# Mutating a minibinder against a DUF2507 protein

The target was a DUF2507 domain-containing protein from Lacticaseibacillus, possibly just one domain of it.

Target sequence: MADAQYTNLINTEESTPYFGQMMLRDVMIPQLLGQNTSGIMYFAGRDLAVKLPVGDERIPELFAALGLGTLQIGKIKTKLRNYTLSGTPVTTRIKNFKDADFQFEAGLLAQLIQQVLGMTTEAASKVDRHAGTVDFIVSIDPSEEQTIISATRRDRG

Starting minibinder, 77 residues: SEKERLKKDLEQLKAILESKDFESEKGQNKFIKIFLEVLKDPDMAQKLQFAEAFAAGSYKEMIKKLKEAIEEMIKEL

Computed backbone of the complex, before any changes:
Amino acid sequence: MADAQYTNLINTEESTPYFGQMMLRDVMIPQLLGQNTSGIMYFAGRDLAVKLPVGDERIPELFAALGLGTLQIGKIKTKLRNYTLSGTPVTTRIKNFKDADFQFEAGLLAQLIQQVLGMTTEAASKVDRHAGTVDFIVSIDPSEEQTIISATRRDRG
Amino acid sequence: SEKERLKKDLEQLKAILESKDFESEKGQNKFIKIFLEVLKDPDMAQKLQFAEAFAAGSYKEMIKKLKEAIEEMIKEL
């Protein structure tokens, strides 16, 4: 289900423009959802992860395929992980919208990790405007179990 | 009037979309500024039509749907 749909999106010769994604993300969605946008987007990111499961090592590939940016894996510890998101999708949003947040990406990242590990996982984001990047701090609670959702085998294609 | 200002803004958005300027940072920034003024006036159905356009799966489809949404608004004026 998720792998086949994902593969079709990657293999198209056309991709959704940054402009459309940015207008949806930073103009239309806030206009529609109001002050609840950040919280709703965090859980929207978590919901997407459930539909697009990938293994730990493929999370940066998924971020790139979704047009979210280049995700660099930092420190990985039992209860804590660090990630940094960079690239044109990040700098474009930061440059054009002072209130841009990265709650959708935080929720996506948190849930992808949670469903691999089976442990409650949350993520916080911190925008580094000087570097033009976003740092994610992922907190993992090994004492609280969660459902594991395994990535299916990739469809040939 | 507000109606004439809105129509002028909508015509400017359409012109930007039809030109190669929209493919530049300068043209896109101009579009964003005018579009934010237009958003002050549209009702929910019109906002959703714009959101659908920005969700298009290709540049060509996005431009087509944006022009359709703008033309519908002009028709309603």

The site on the target was largely hydrophobic, formed by helical residues F19, G20, M23, L24, V27, M28 and L32, with a loop around T16 and the charged K95 nearby. The binder met it mainly with its second and third helices. All structures and outcomes here were predicted computationally, and none was measured. Each design was built on the best one so far, called the baseline, and compared with it. Mutations always refer to the binder.

## Design 1: F31I + A51S

The binder's F31, in helix 2, lay against target F19, and its A51, in helix 3, against target M28. The design scored far below the baseline and could not be placed reliably on the target. Isoleucine removed an aromatic ring and serine put a hydroxyl beside a nonpolar side chain; either could have weakened the packing.

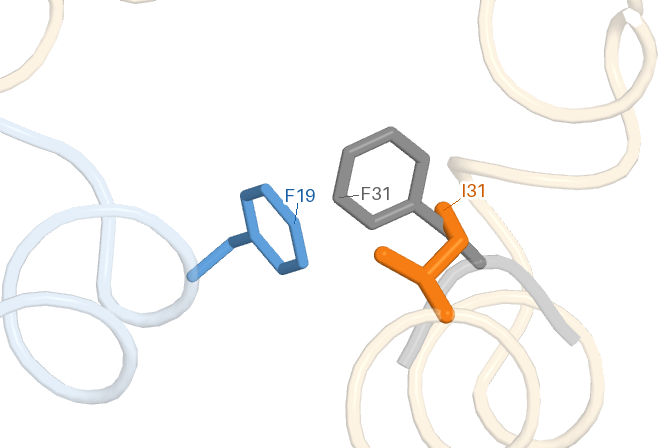
F31I beside target F19, with the old side chain in gray, the new one in orange and target residues in blue. These views use one predicted model apiece and draw its polar contacts as dashes; the text goes by what most predictions agree on, which may be fewer bonds.

## Design 2: F31I + K47L

F31I was next paired with a mutation at K47, a helix 3 lysine that rested against target L32. The modelled interface deteriorated, though less severely than before, and the binding position was again uncertain. Leucine should suit a leucine neighbour, but any benefit was not enough. The shared F31I was a reasonable suspect in both losses.

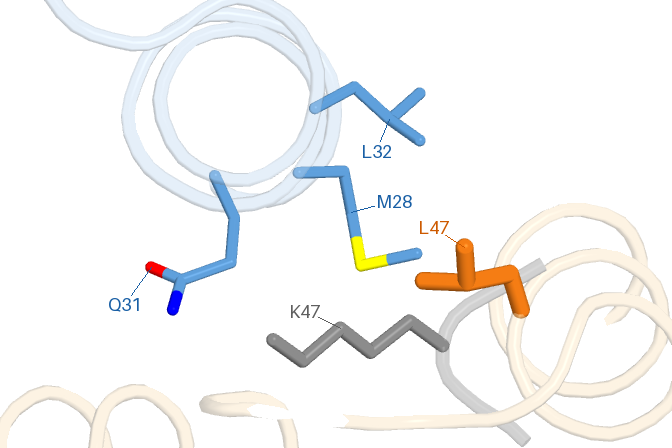
K47L with target M28, Q31 and L32.

## Design 3: F35M + A55L

In helix 2, the binder's F35 spanned target M23, V27 and M28, while A55 in helix 3 only grazed target L24. This pair scored far below the baseline, with no dependable binding geometry. A flexible methionine may have covered that patch less well than a broad ring, or leucine may have needed more room than alanine had left.

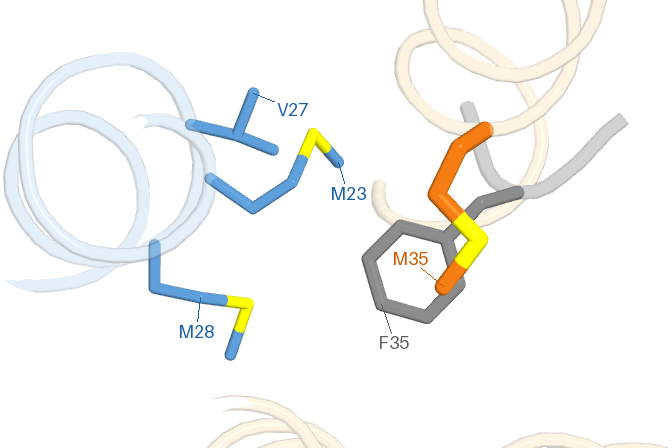
F35M with target M23, V27 and M28.

## Design 4: F22M + G57L

Both mutations fell in binder loops, where F22 contacted target F19 and G57 brushed target S15. The modelled interface deteriorated sharply, leaving the binder's placement unresolved. An aromatic partner for target F19 was gone. Glycine also permits backbone angles that leucine resists, so the second loop may have been strained.

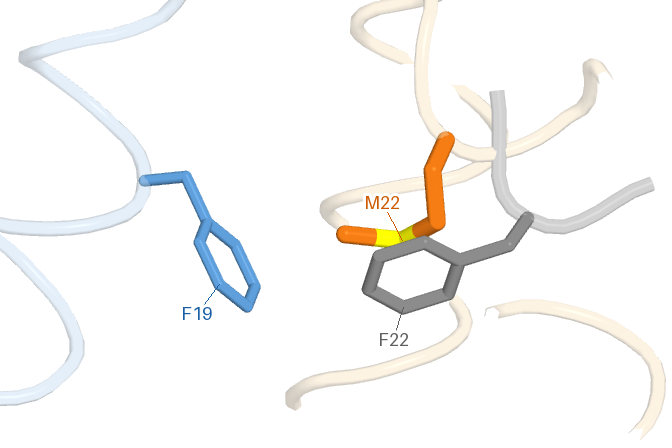
F22M beside target F19.

## Design 5: N29Y + F31L

Within helix 2, the binder's N29 made marginal contact with target N96, and F31 met target F19. The result scored well below the baseline, a large loss that left no trustworthy model of the complex. Leucine retained hydrophobicity but not the flat face of phenylalanine, which may have mattered, although the bulky tyrosine could also have interfered.

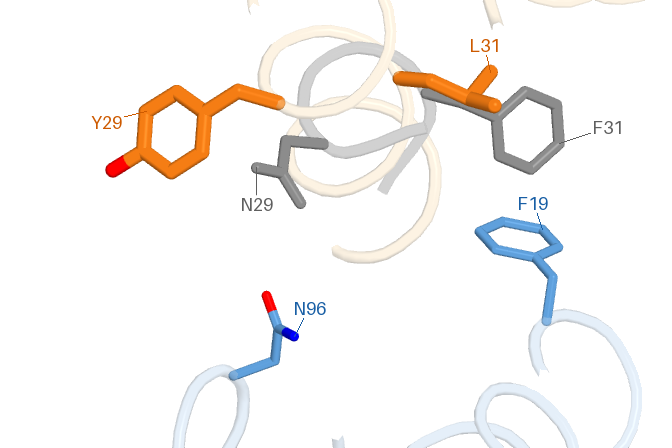
F31L and N29Y overlaid on the baseline's pose, with target F19 and N96.

## Design 6: M44K + A55V

The binder's M44, in helix 3, leaned on target L32, and A55 lay at the edge of target L24. The design scored below the baseline, and its docking was uncertain. Lysine brought a charge to a hydrophobic contact. Valine, like leucine earlier, enlarged position 55 and may have crowded it.

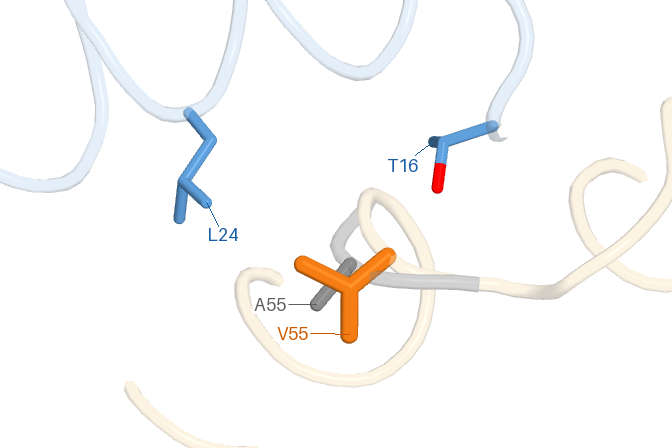
A55V with target T16 and L24.

## Design 7: F31N + A51R

These mutations returned to the binder's F31 and A51, the partners of target F19 and M28. The modelled interface deteriorated greatly, and no convincing arrangement emerged. Asparagine is polar and arginine is long and charged, so both probably made poor matches for a surface with little to offer their hydrogen-bonding groups.

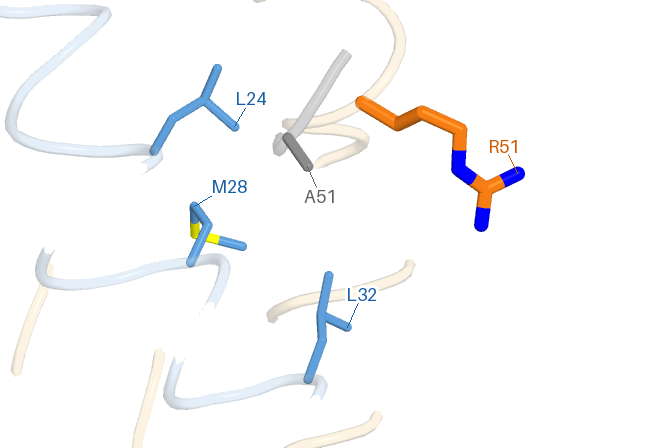
A51R superimposed on the baseline's pose, with target L24, M28 and L32.

## Design 8: A56E + S58T

In the loop after helix 3, the binder's A56 formed a backbone hydrogen bond to target T16, and S58 skimmed target S15 and P17. The pair scored far below the baseline and gave no reliable pose. A backbone bond needs no particular side chain, but it does need the right loop shape. Glutamate or the branched threonine may have disturbed that shape, and glutamate may also have been repelled by target E14.

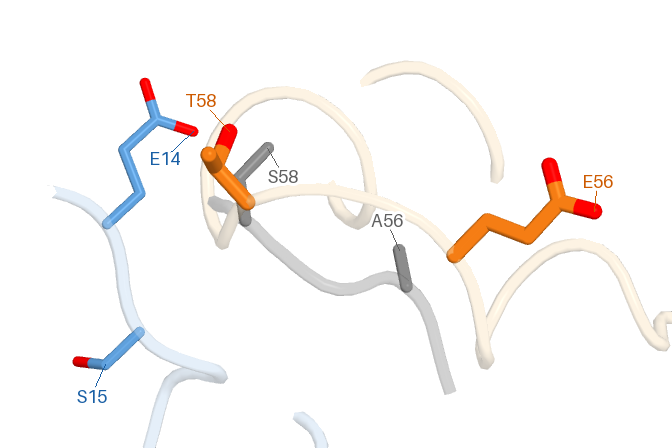
S58T and A56E overlaid on the baseline's pose, with target E14 and S15.

## Design 9: I32H + F54L

The binder's I32, in helix 2, touched target F19 and M23. Its F54, in helix 3, reached widely across target F19, G20, M23, L24 and M28. With both replaced, the modelled interface deteriorated badly and the binder's position became doubtful. Histidine added polarity to an oily patch, while leucine probably underfilled the space beside target G20, where the absence of a side chain leaves room for a ring.

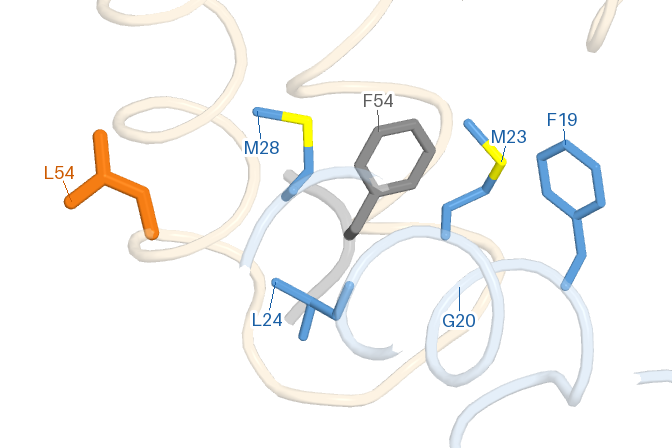
F54L superimposed on the baseline's pose, with target F19, G20, M23, L24 and M28.

## Design 10: F50I + F54M

Two phenylalanines of binder helix 3 changed together: F50, which contacted target M28, and the central F54, which shared that partner. The design scored far below the baseline, without a credible docked structure. Both replacements were hydrophobic, suggesting that size and shape mattered as well as nonpolar character.

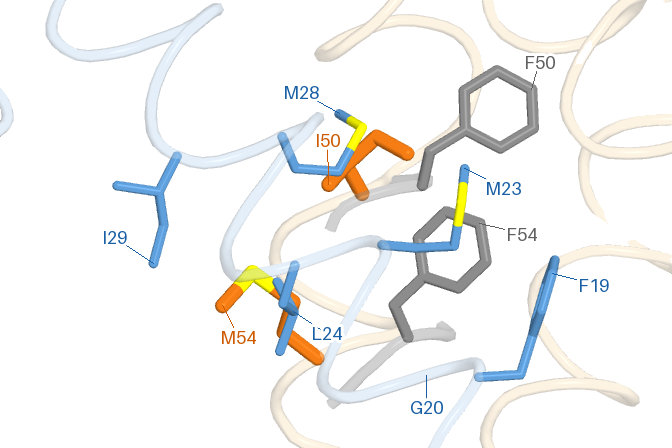
F54M and F50I overlaid on the baseline's pose, with target F19, G20, M23, L24, M28 and I29.

## Design 11: N29Q + F54I

Here a conservative change to the binder's N29, at the fringe of target N96, accompanied another replacement of F54 on the central hydrophobic patch. Once more the modelled interface deteriorated steeply and could not be defined with confidence. Because asparagine to glutamine is a mild change, loss of the ring was the likelier cause, consistent with the leucine and methionine variants.

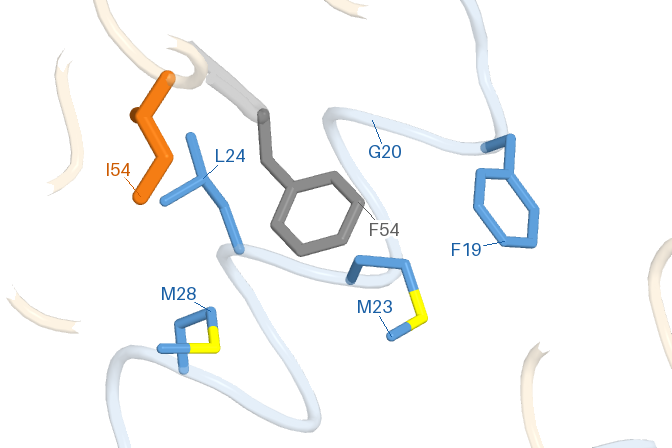
F54I superimposed on the baseline's pose, with target F19, G20, M23, L24 and M28.

## Design 12: F35V + A51Y

The binder's F35 covered target M23, V27 and M28, and A51 approached that same M28 from helix 3. Shrinking one and enlarging the other gave a design that scored far below the baseline, with an unreliable placement. Valine probably left a gap that a ring on another helix could not fill, and tyrosine may simply have been too large.

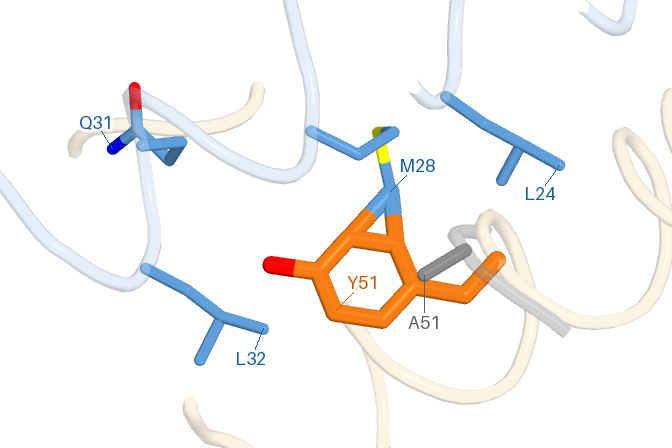
A51Y with target L24, M28, Q31 and L32.

## Design 13: F35W + A51G

The same two binder positions flanking target M28 now changed in the opposite directions, F35 growing and A51 losing its methyl group. The modelled interface deteriorated by a wide margin, and the pose remained unsettled. Tryptophan may have overfilled its space, while glycine removed a contact and tends to destabilize helices.

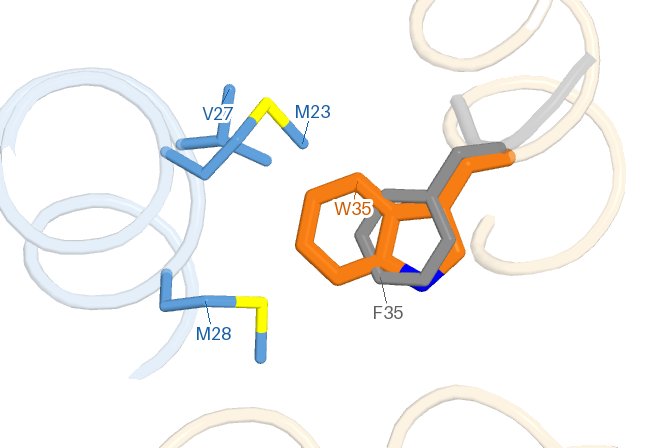
F35W overlaid on the baseline's pose, with target M23, V27 and M28.

## Design 14: L36M + L39V

In binder helix 2, L36 scarcely reached target V27, and L39 sat against target M28. This design scored far above the starting sequence and became the new baseline.

The binder's M36 now made a definite contact with target V27, while V39 kept target M28 and added Q31. Methionine's longer, unbranched chain plausibly bridged a gap, and the compact valine may have let the helix settle closer. Neither mutation was tested alone, so the gain belonged to the pair, and both were carried forward.

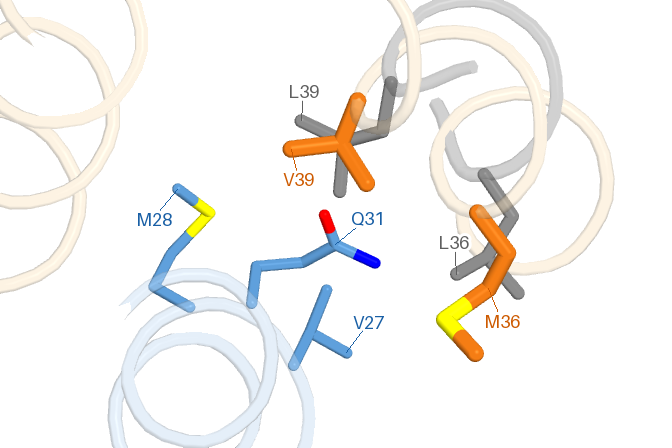
L39V and L36M with target V27, M28 and Q31.

## Design 15: F31M + L48I

On the new baseline, the binder's F31 still met target F19, and L48 in helix 3 contacted target L32. The design scored far below that baseline and was not retained.

The binder's M31 still touched target F19, but I48 had no persistent partner. The unchanged F35 also lost target V27 and M28. One or both mutations may therefore have shifted the helices, spoiling contacts beyond the mutated positions.

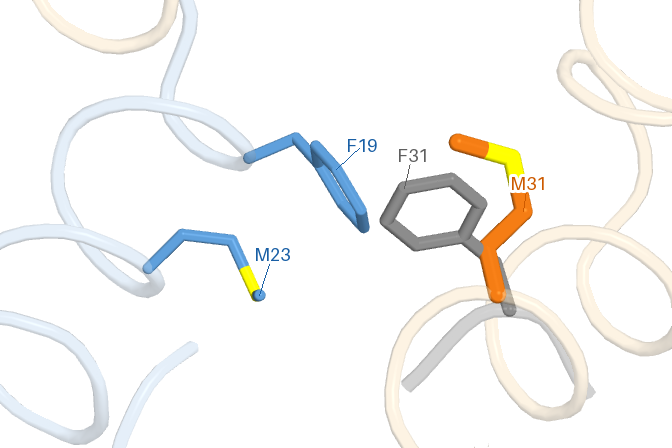
F31M with target F19 and M23.

## Design 16: A51V + Y59M

The binder's A51 touched target M28, and Y59, in helix 4, lay against target P17. The modelled interface improved, and both mutations joined the baseline.

The binder's V51 reached target L24 as well as M28, and M59 preserved the contact with target P17. Elsewhere, binder A55 gained a backbone hydrogen bond to target T16, while L48 lost target L32, so that contact appeared dispensable. Valine plausibly supplied a modest nonpolar filling that serine, glycine, arginine and tyrosine could not, although Y59M may have contributed to the gain.

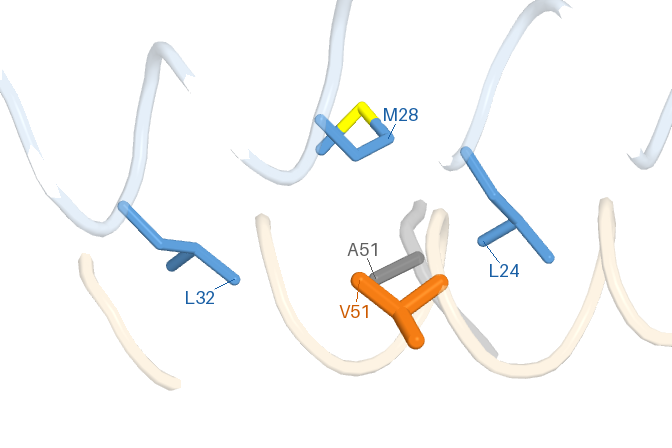
A51V with target L24, M28 and L32.

## The final design

Design 16 was the best overall, carrying L36M + L39V + A51V + Y59M. It scored far above the start, and its interface was predicted with confidence.

Final sequence: SEKERLKKDLEQLKAILESKDFESEKGQNKFIKIFMEVVKDPDMAQKLQFVEAFAAGSMKEMIKKLKEAIEEMIKEL

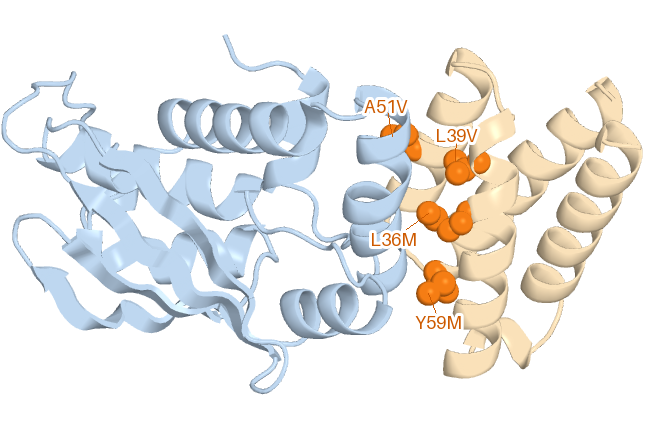
The final complex, with the target in pale blue, the binder in pale orange and the side chains that differ from the start as orange spheres.

## What this target wants from a binder

The predictions favored a closely fitted hydrophobic face built around phenylalanines. Binder F54 covered target G20, M23, L24 and M28, F35 covered target M23, V27 and M28, and F31 met target F19. Every design replacing one of these three scored below its baseline, although each carried a second mutation. Binder F22 and I32 added packing at target F19, F50 at target M28, and M44 and K47 at target L32.

Around that core, the models favored moderate nonpolar side chains: methionine at binder position 36 for target V27, valine at 39 for target V27, M28 and Q31, valine at 51 for target L24 and M28, and methionine at 59 for target P17. Polar contacts lay at the margins, where binder E25 formed a salt bridge with target K95 and the backbones of A55 and A56 bonded to target T16.

The predictions argued against replacing the central rings, putting polar or charged groups on the hydrophobic patch, making binder position 51 very large or very small, and adding bulk at binder positions 55 to 58. They favored keeping the aromatic core and adjusting the fit of its neighbours.